# Nanobody variants against a Spongiibacter globin

The target was a globin from Spongiibacter: MQSPYEMLGEAGIRHLVDRFYQYMDSEARYAEIRAMHAQDLGPVREYFSQYLISWMGGPPVYMESRGSMCITAAHKPLGIQPRHSQQWLDCFADALSDRDDAEQLKQMLMPPLAAITRMLEAKTAKA

Starting nanobody: EVQLVESGGGLVQPGGSLTLSCAASGSTSGIFLMAWYRQAPGKKRELVAGILDDGIPLYMDSVKGRFTISRDNAKNSVYLQMNSLRAEDTAVYYCAAGLQEGNGPPKNYWGQGTLVTVSS

Predicted starting complex, target first:
Amino acid sequence: MQSPYEMLGEAGIRHLVDRFYQYMDSEARYAEIRAMHAQDLGPVREYFSQYLISWMGGPPVYMESRGSMCITAAHKPLGIQPRHSQQWLDCFADALSDRDDAEQLKQMLMPPLAAITRMLEAKTAKA
Amino acid sequence: EVQLVESGGGLVQPGGSLTLSCAASGSTSGIFLMAWYRQAPGKKRELVAGILDDGIPLYMDSVKGRFTISRDNAKNSVYLQMNSLRAEDTAVYYCAAGLQEGNGPPKNYWGQGTLVTVSS
Repeated sequence: MQSPYEMLGEAGIRHLVDRFYQYMDSEARYAEIRAMHAQDLGPVREYFSQYLISWMGGPPVYMESRGSMCITAAHKPLGIQPRHSQQWLDCFADALSDRDDAEQLKQMLMPPLAAITRMLEAKTAKA
Repeated sequence: EVQLVESGGGLVQPGGSLTLSCAASGSTSGIFLMAWYRQAPGKKRELVAGILDDGIPLYMDSVKGRFTISRDNAKNSVYLQMNSLRAEDTAVYYCAAGLQEGNGPPKNYWGQGTLVTVSS
């Protein structure tokens, strides 16, 4: 069974991250989570690419930061609500939909990503 | 179905001010967010500011402190007050709405755009 990294490769993962932020930048339905990010998406694009490469079974190119922040709270330290998680998950699903293997990748990736967003909701609710 | 109509664009000098308006009509009860985006020549459309249905404003860093978004619920309208304008604010500004209808995915609606030119 191939890992997601074997299916995508480093270049594929970086393209996926680019598409993810392109959707977040351009779709009004994602405006709320977009506003939770810094104006310049360059740094988060690189961090998220490195994170996904390692997380998907690739080389350990990412040195884990303390408390490894995935996605939205690093620049806007407000509580993450379920609606933010859903916007994020929907945006990630859009980025995957450009691929011929989109359905297989969604089955592999979306459940664990949803679990991660639930953990972040719980952690940021105490803050 | 929602229709969005922008107005208020024009030519203004650097440091000047301009107010954009967006009126929403049609089936507006499911709108959870209204926002302004802009697109400069040769660039991607980008979020500028938004306002949630409870009145909470959202601003991108490039416009914080210079732009103010507000809404008038009685008129189903949002306004973008743009102050201290700079050449890089030159763009077509689009009003957008995020709409939740039933249990389906949210939909996006867009206006036709209004041109803002900041030039000496």

All structures and effects on binding here were computed, so they are plausible estimates rather than measurements.

## The base of CDR3 and the end of CDR2

Round 1 put glycine in place of the binder's Ala97 in CDR3 (numbered sequentially along the chain), and the variant was inferior by the score. Neither it nor the starting design could be placed reliably on the globin, so contacts offered no explanation.

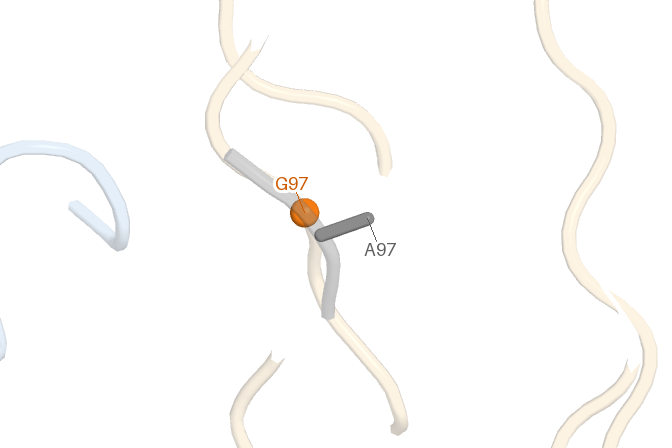
Glycine in place of Ala97, with the old side chain in gray and the new in orange; target residues, blue in close-ups, are too distant to appear. Throughout, dashed lines are the polar contacts of just the one model drawn; the discussion ignores those that don't recur across predictions.

In round 2, methionine in place of Leu58 in CDR2 lowered the predicted affinity. The binding geometry remained uncertain, leaving the cause unknown.

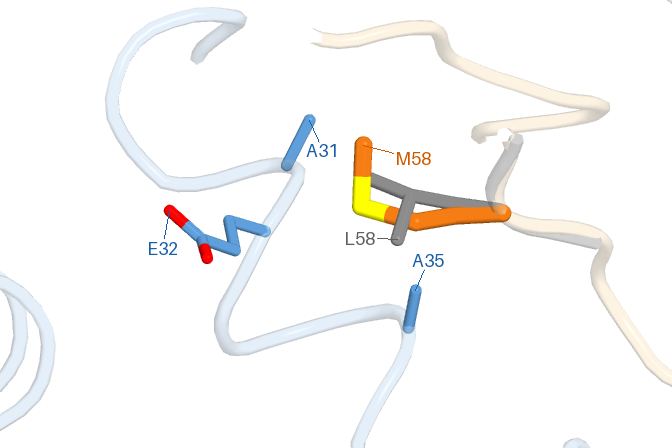
Methionine in place of Leu58, with target Ala31, Glu32 and Ala35.

Round 3, glutamate in place of Ala96 at the base of CDR3, was predicted to be damaging. Again there was no dependable complex to interpret, and the starting design was kept.

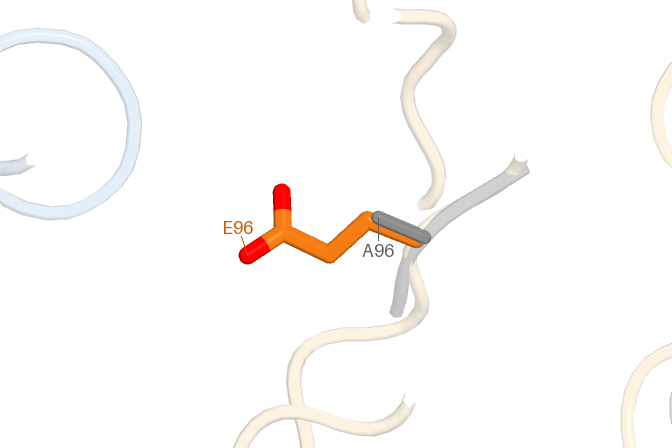
Glutamate in place of Ala96, with the old binder laid onto the new pose and no target residue near enough to draw.

## Farther along CDR3, and the end of CDR2

With serine in place of Pro106 in CDR3, round 4 improved the modelled interface greatly. The nanobody now took up a defined position, with Ser106 resting against target Arg29 and hydrogen-bonding to it through the serine's backbone. Proline restricts the backbone and lacks an amide hydrogen, so its removal may have let the loop settle against the target. This became the best design so far.

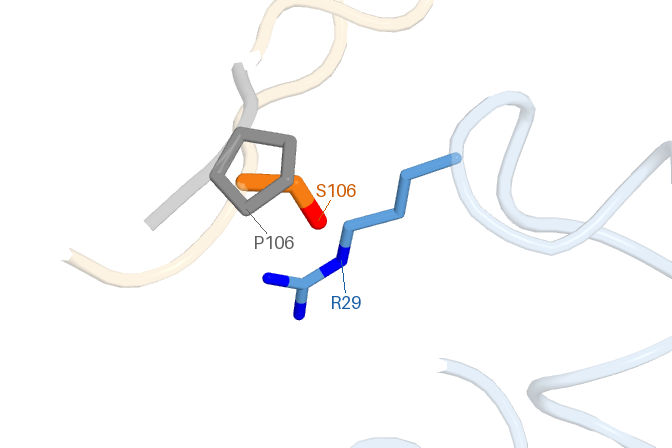
Serine in place of Pro106, with target Arg29.

Round 5 added valine in place of Leu58 to that design and was predicted to destabilize the complex severely. Leucine had lain against Glu32 and Ala35 on a target helix, whereas valine reached only Ala35. The shorter, beta-branched side chain probably covered too little of the helix, and a new hydrogen bond from binder Tyr37 to the backbone of target Ala28 did not compensate.

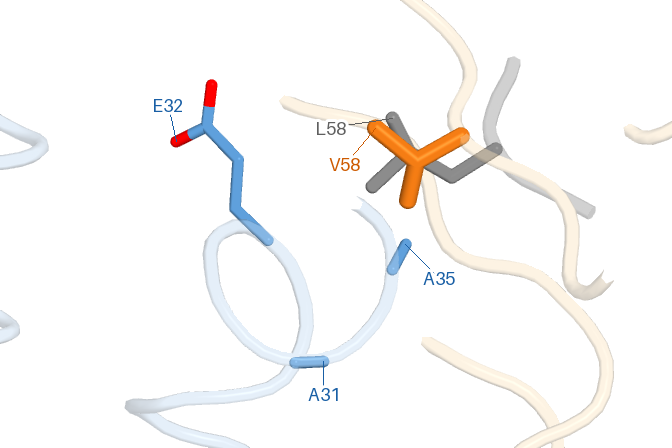
Valine in place of Leu58, with target Ala31, Glu32 and Ala35.

Round 6 repeated methionine in place of Leu58, now alongside Ser106, and the mutation was predicted to be tolerated. Methionine touched both target Glu32 and Ala35, apparently supplying the same nonpolar reach as leucine. With nothing gained, Leu58 stayed.

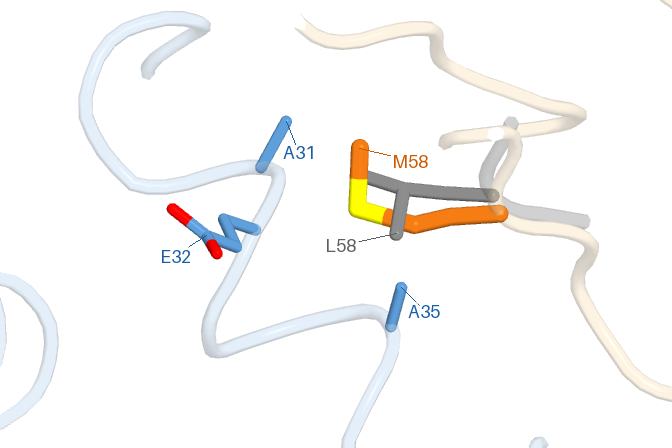
Methionine in place of Leu58, beside target Ala31, Glu32 and Ala35.

## CDR3 and the target loop around Arg29

In round 7, aspartate in place of Asn108 in CDR3 was predicted to be advantageous. Both side chains lay against target Glu27, Ala28 and Arg29 and hydrogen-bonded to the backbone of the latter two. Aspartate added a salt bridge to Arg29, but gave up a hydrogen bond to Glu27 and brought a like charge near it. The backbone bond from binder Ser106 to Arg29 also disappeared. The salt bridge presumably outweighed these costs, and Asp108 joined Ser106 in the best design so far.

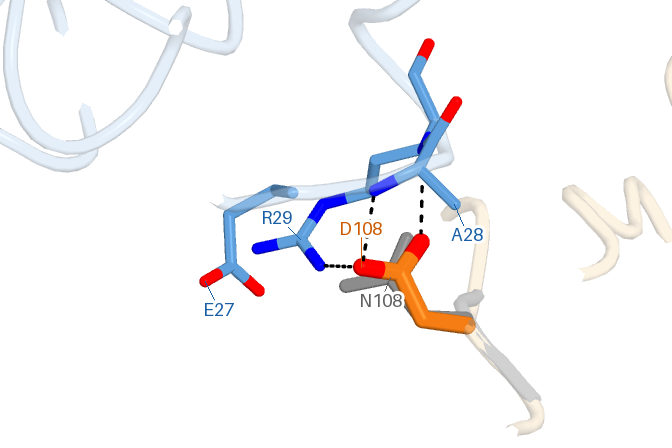
Aspartate in place of Asn108, with target Glu27, Ala28 and Arg29.

Valine in place of Asp108, in round 8, gave a far lower predicted affinity. The nanobody no longer had a well-defined position on the globin. A valine side chain can form neither hydrogen bonds nor salt bridges, so the hold on the target loop was probably lost.

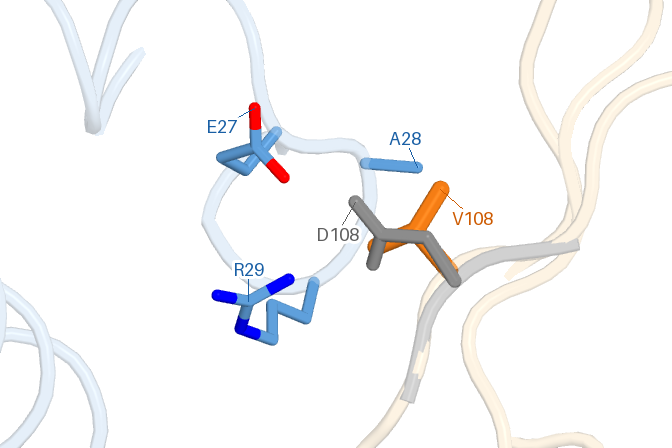
Valine in place of Asp108, laid onto the earlier design's pose, with target Glu27, Ala28 and Arg29.

Round 9 tried serine in place of Leu99 in CDR3, which was about level by the score. Neither residue touched the target consistently, which may be why the change in polarity mattered little. Binder Leu47 lost its contact with target Ala35, and the mutation was not kept.

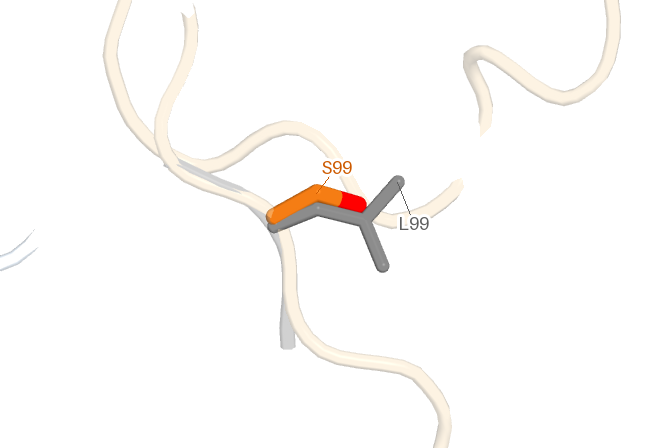
Serine in place of Leu99, with no target residue near enough to draw.

In round 10, with aspartate in place of Ser106, the modelled interface deteriorated sharply. Serine had sat against target Arg29, but aspartate only grazed it and formed no salt bridge. A carboxylate is costly to strip of water without a partner, and nearby target Asp90 may also have repelled it.

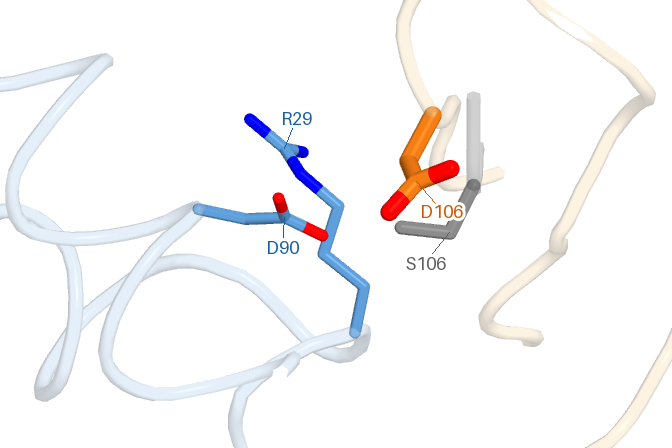
Aspartate in place of Ser106, with target Arg29 and Asp90.

## CDR2 and the target helix around Glu32

Threonine in place of Ile56 in CDR2 was predicted to be tolerated in round 11. This position made no lasting contact with the target before or after, and the loss of binder Leu47's contact with target Ala35 had little apparent cost. Ile56 was retained.

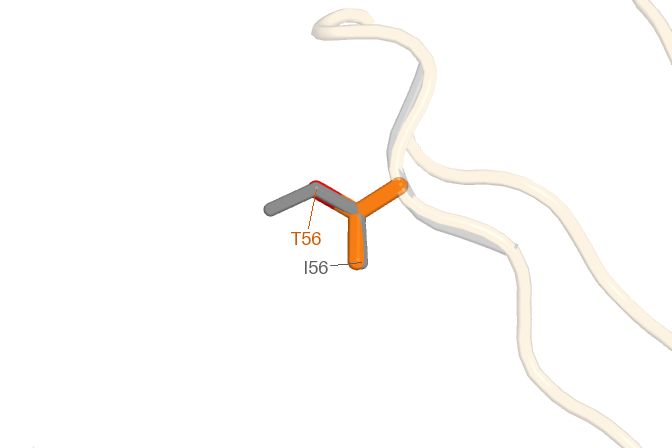
Threonine in place of Ile56, with no target residue within drawing range.

Round 12, lysine in place of Leu52 in CDR2, was predicted to destabilize the complex. Lysine kept leucine's contact with target Glu32 and added a salt bridge to it, but also came near the positive charge of target Arg83. Elsewhere, binder Arg45 gained a hydrogen bond to the backbone of target Ser26, while binder Leu47 parted from target Ala35. Repulsion and the loss of a compact nonpolar side chain may have outweighed the new bonds.

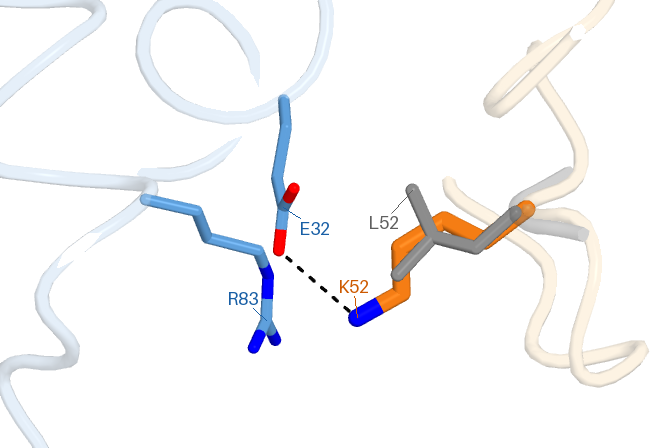
Lysine in place of Leu52, with target Glu32 and Arg83.

## The C-terminal stretch of CDR3

Round 13 placed tyrosine in place of Asp108 and was far inferior by the score. As with valine, no reliable binding geometry emerged. The large, uncharged ring probably could not reproduce the close bonds that aspartate and asparagine made to the backbone of target Ala28 and Arg29.

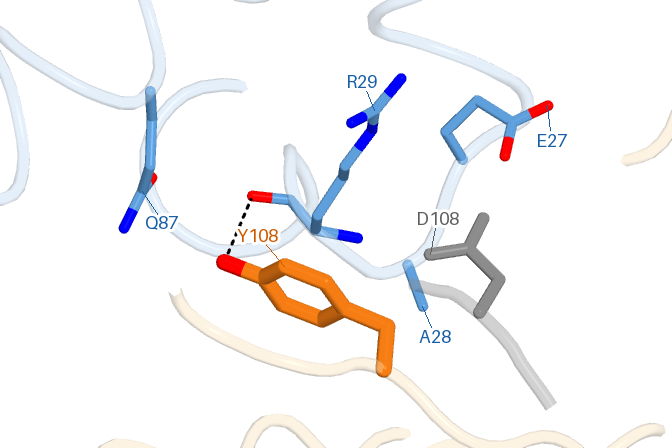
Tyrosine in place of Asp108, with target Glu27, Ala28, Arg29 and Gln87.

In round 14, tryptophan in place of Ser106 was predicted to be very damaging. It preserved the contact with target Arg29 and added a hydrogen bond to target Asp90, so the contacts alone did not explain the result. The rigid, bulky ring may have been hard for the loop to accommodate.

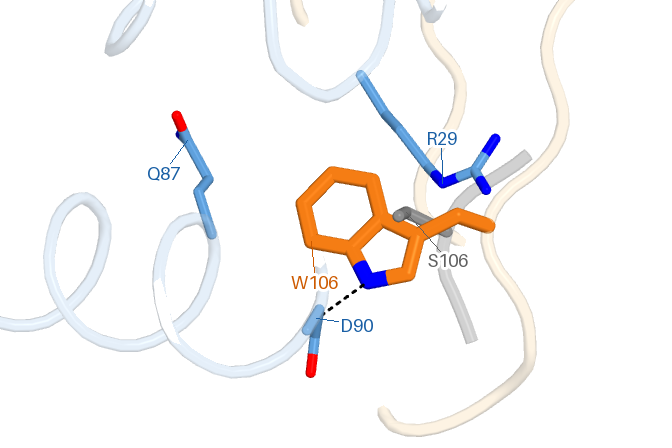
Tryptophan in place of Ser106, with target Arg29, Gln87 and Asp90.

Tyrosine in place of Pro105 left the predicted affinity essentially unchanged in round 15. Neither residue engaged the target steadily, although binder Ser62 lost a hydrogen bond to target Gln39. The benefit of replacing Pro106 thus did not extend to this mutation next door, and Pro105 stayed.

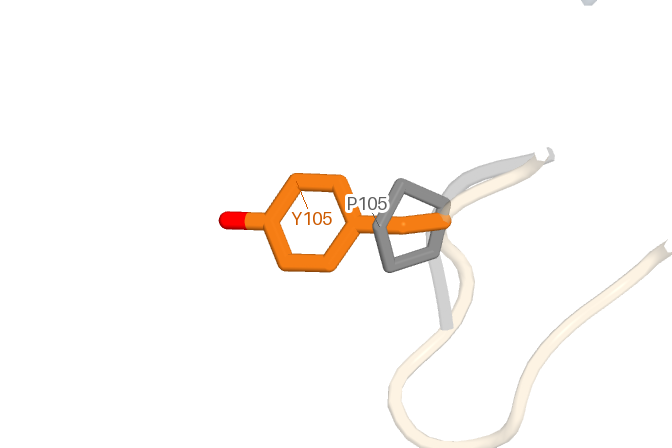
Tyrosine in place of Pro105, with no target residue close enough to appear.

## The target surfaces near Ala35 and Asp90

Round 16, tyrosine in place of Leu58, made the modelled interface deteriorate greatly. The ring touched target Ala31 as well as leucine's partners Glu32 and Ala35, while binder Leu33 lost its own contact with Ala31. Binder Asp61 gained a salt bridge to target Lys76. Tyrosine may have disturbed the neighbouring packing or left its hydroxyl poorly accommodated.

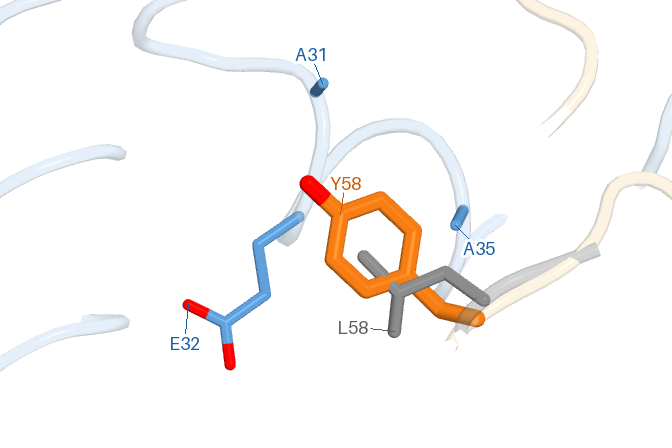
Tyrosine in place of Leu58, with target Ala31, Glu32 and Ala35.

In round 17, lysine in place of Ser106 was predicted to be tolerated. It exchanged serine's contact with target Arg29 for packing and a salt bridge with target Asp90, apparently an even trade. Its flexibility and positive charge may explain why it fared better than tryptophan or aspartate. Ser106 was retained.

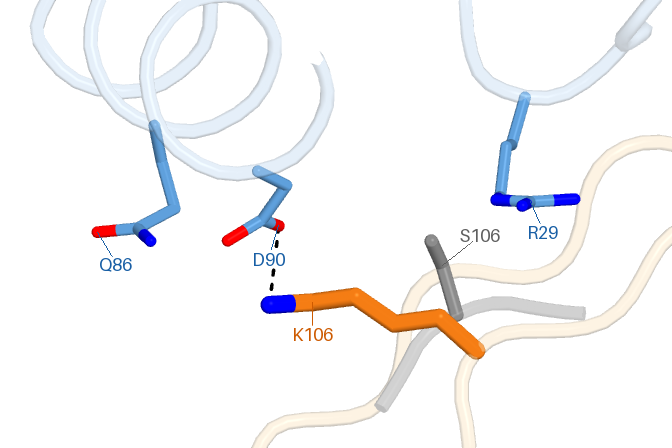
Lysine in place of Ser106, with target Arg29, Gln86 and Asp90.

Phenylalanine in place of Leu58, in round 18, was about equal by the score to the best design so far. Like tyrosine, it added target Ala31 to the contacts with Glu32 and Ala35, but binder Leu33 kept its hold on Ala31. This suggested that tyrosine's penalty came from its hydroxyl rather than its ring. Leu58 remained.

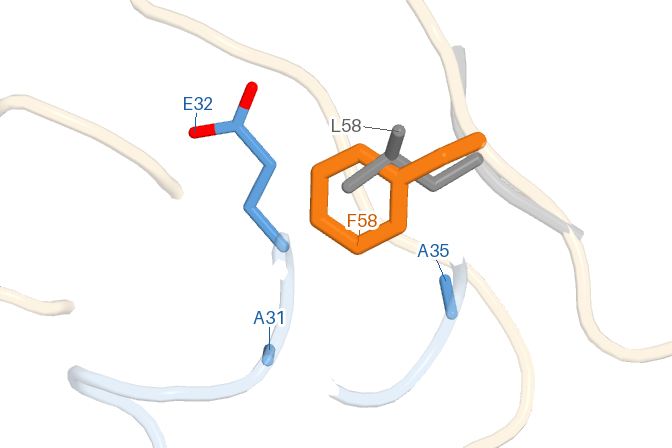
Phenylalanine in place of Leu58, with target Ala31, Glu32 and Ala35.

## The whole interface

The best design overall carried serine in place of Pro106 and aspartate in place of Asn108. It was far superior to the start by the score, and its interface was predicted with confidence.

Final sequence: EVQLVESGGGLVQPGGSLTLSCAASGSTSGIFLMAWYRQAPGKKRELVAGILDDGIPLYMDSVKGRFTISRDNAKNSVYLQMNSLRAEDTAVYYCAAGLQEGNGPSKDYWGQGTLVTVSS

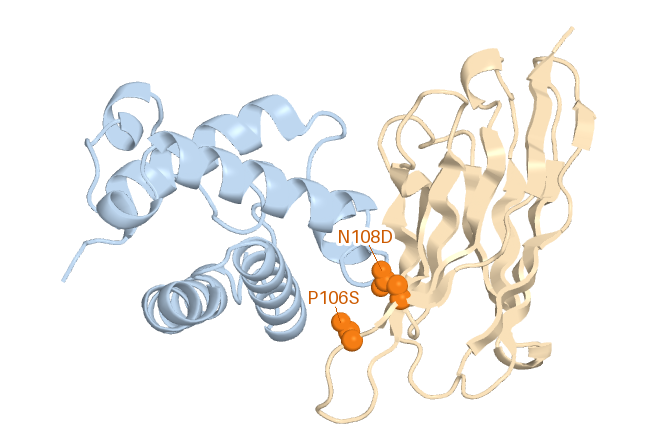
The final complex, with the target in pale blue, the binder in pale orange and the side chains that differ from the start as orange spheres.

Against this target, the predictions favored a short polar side chain at binder position 108 that could bond to the backbone of target Ala28 and Arg29. Aspartate, which also paired with the Arg29 charge, did best. At position 106 they favored serine against Arg29, or equally lysine reaching target Asp90.

Along the target helix from Ala31 to Ala35, the modelled interface rested on binder Leu33, Leu47, Leu52 and Leu58. Position 58 called for a nonpolar side chain spanning Glu32 and Ala35, whether leucine, methionine or phenylalanine. Binder Phe32 and Tyr37 met target Arg29 and Ala28 respectively, and binder Met60, Asp61 and Ser62 engaged target Gln39, though none of these five was varied. Binder positions 56, 99 and 105 lacked steady contacts, and each tolerated the one mutation tried.

The predictions argued against valine or tyrosine at binder positions 58 and 108, against proline, aspartate or tryptophan at 106, and against lysine at 52. They favored preserving the nonpolar packing and the bonds to the target backbone over adding a polar contact at the expense of fit.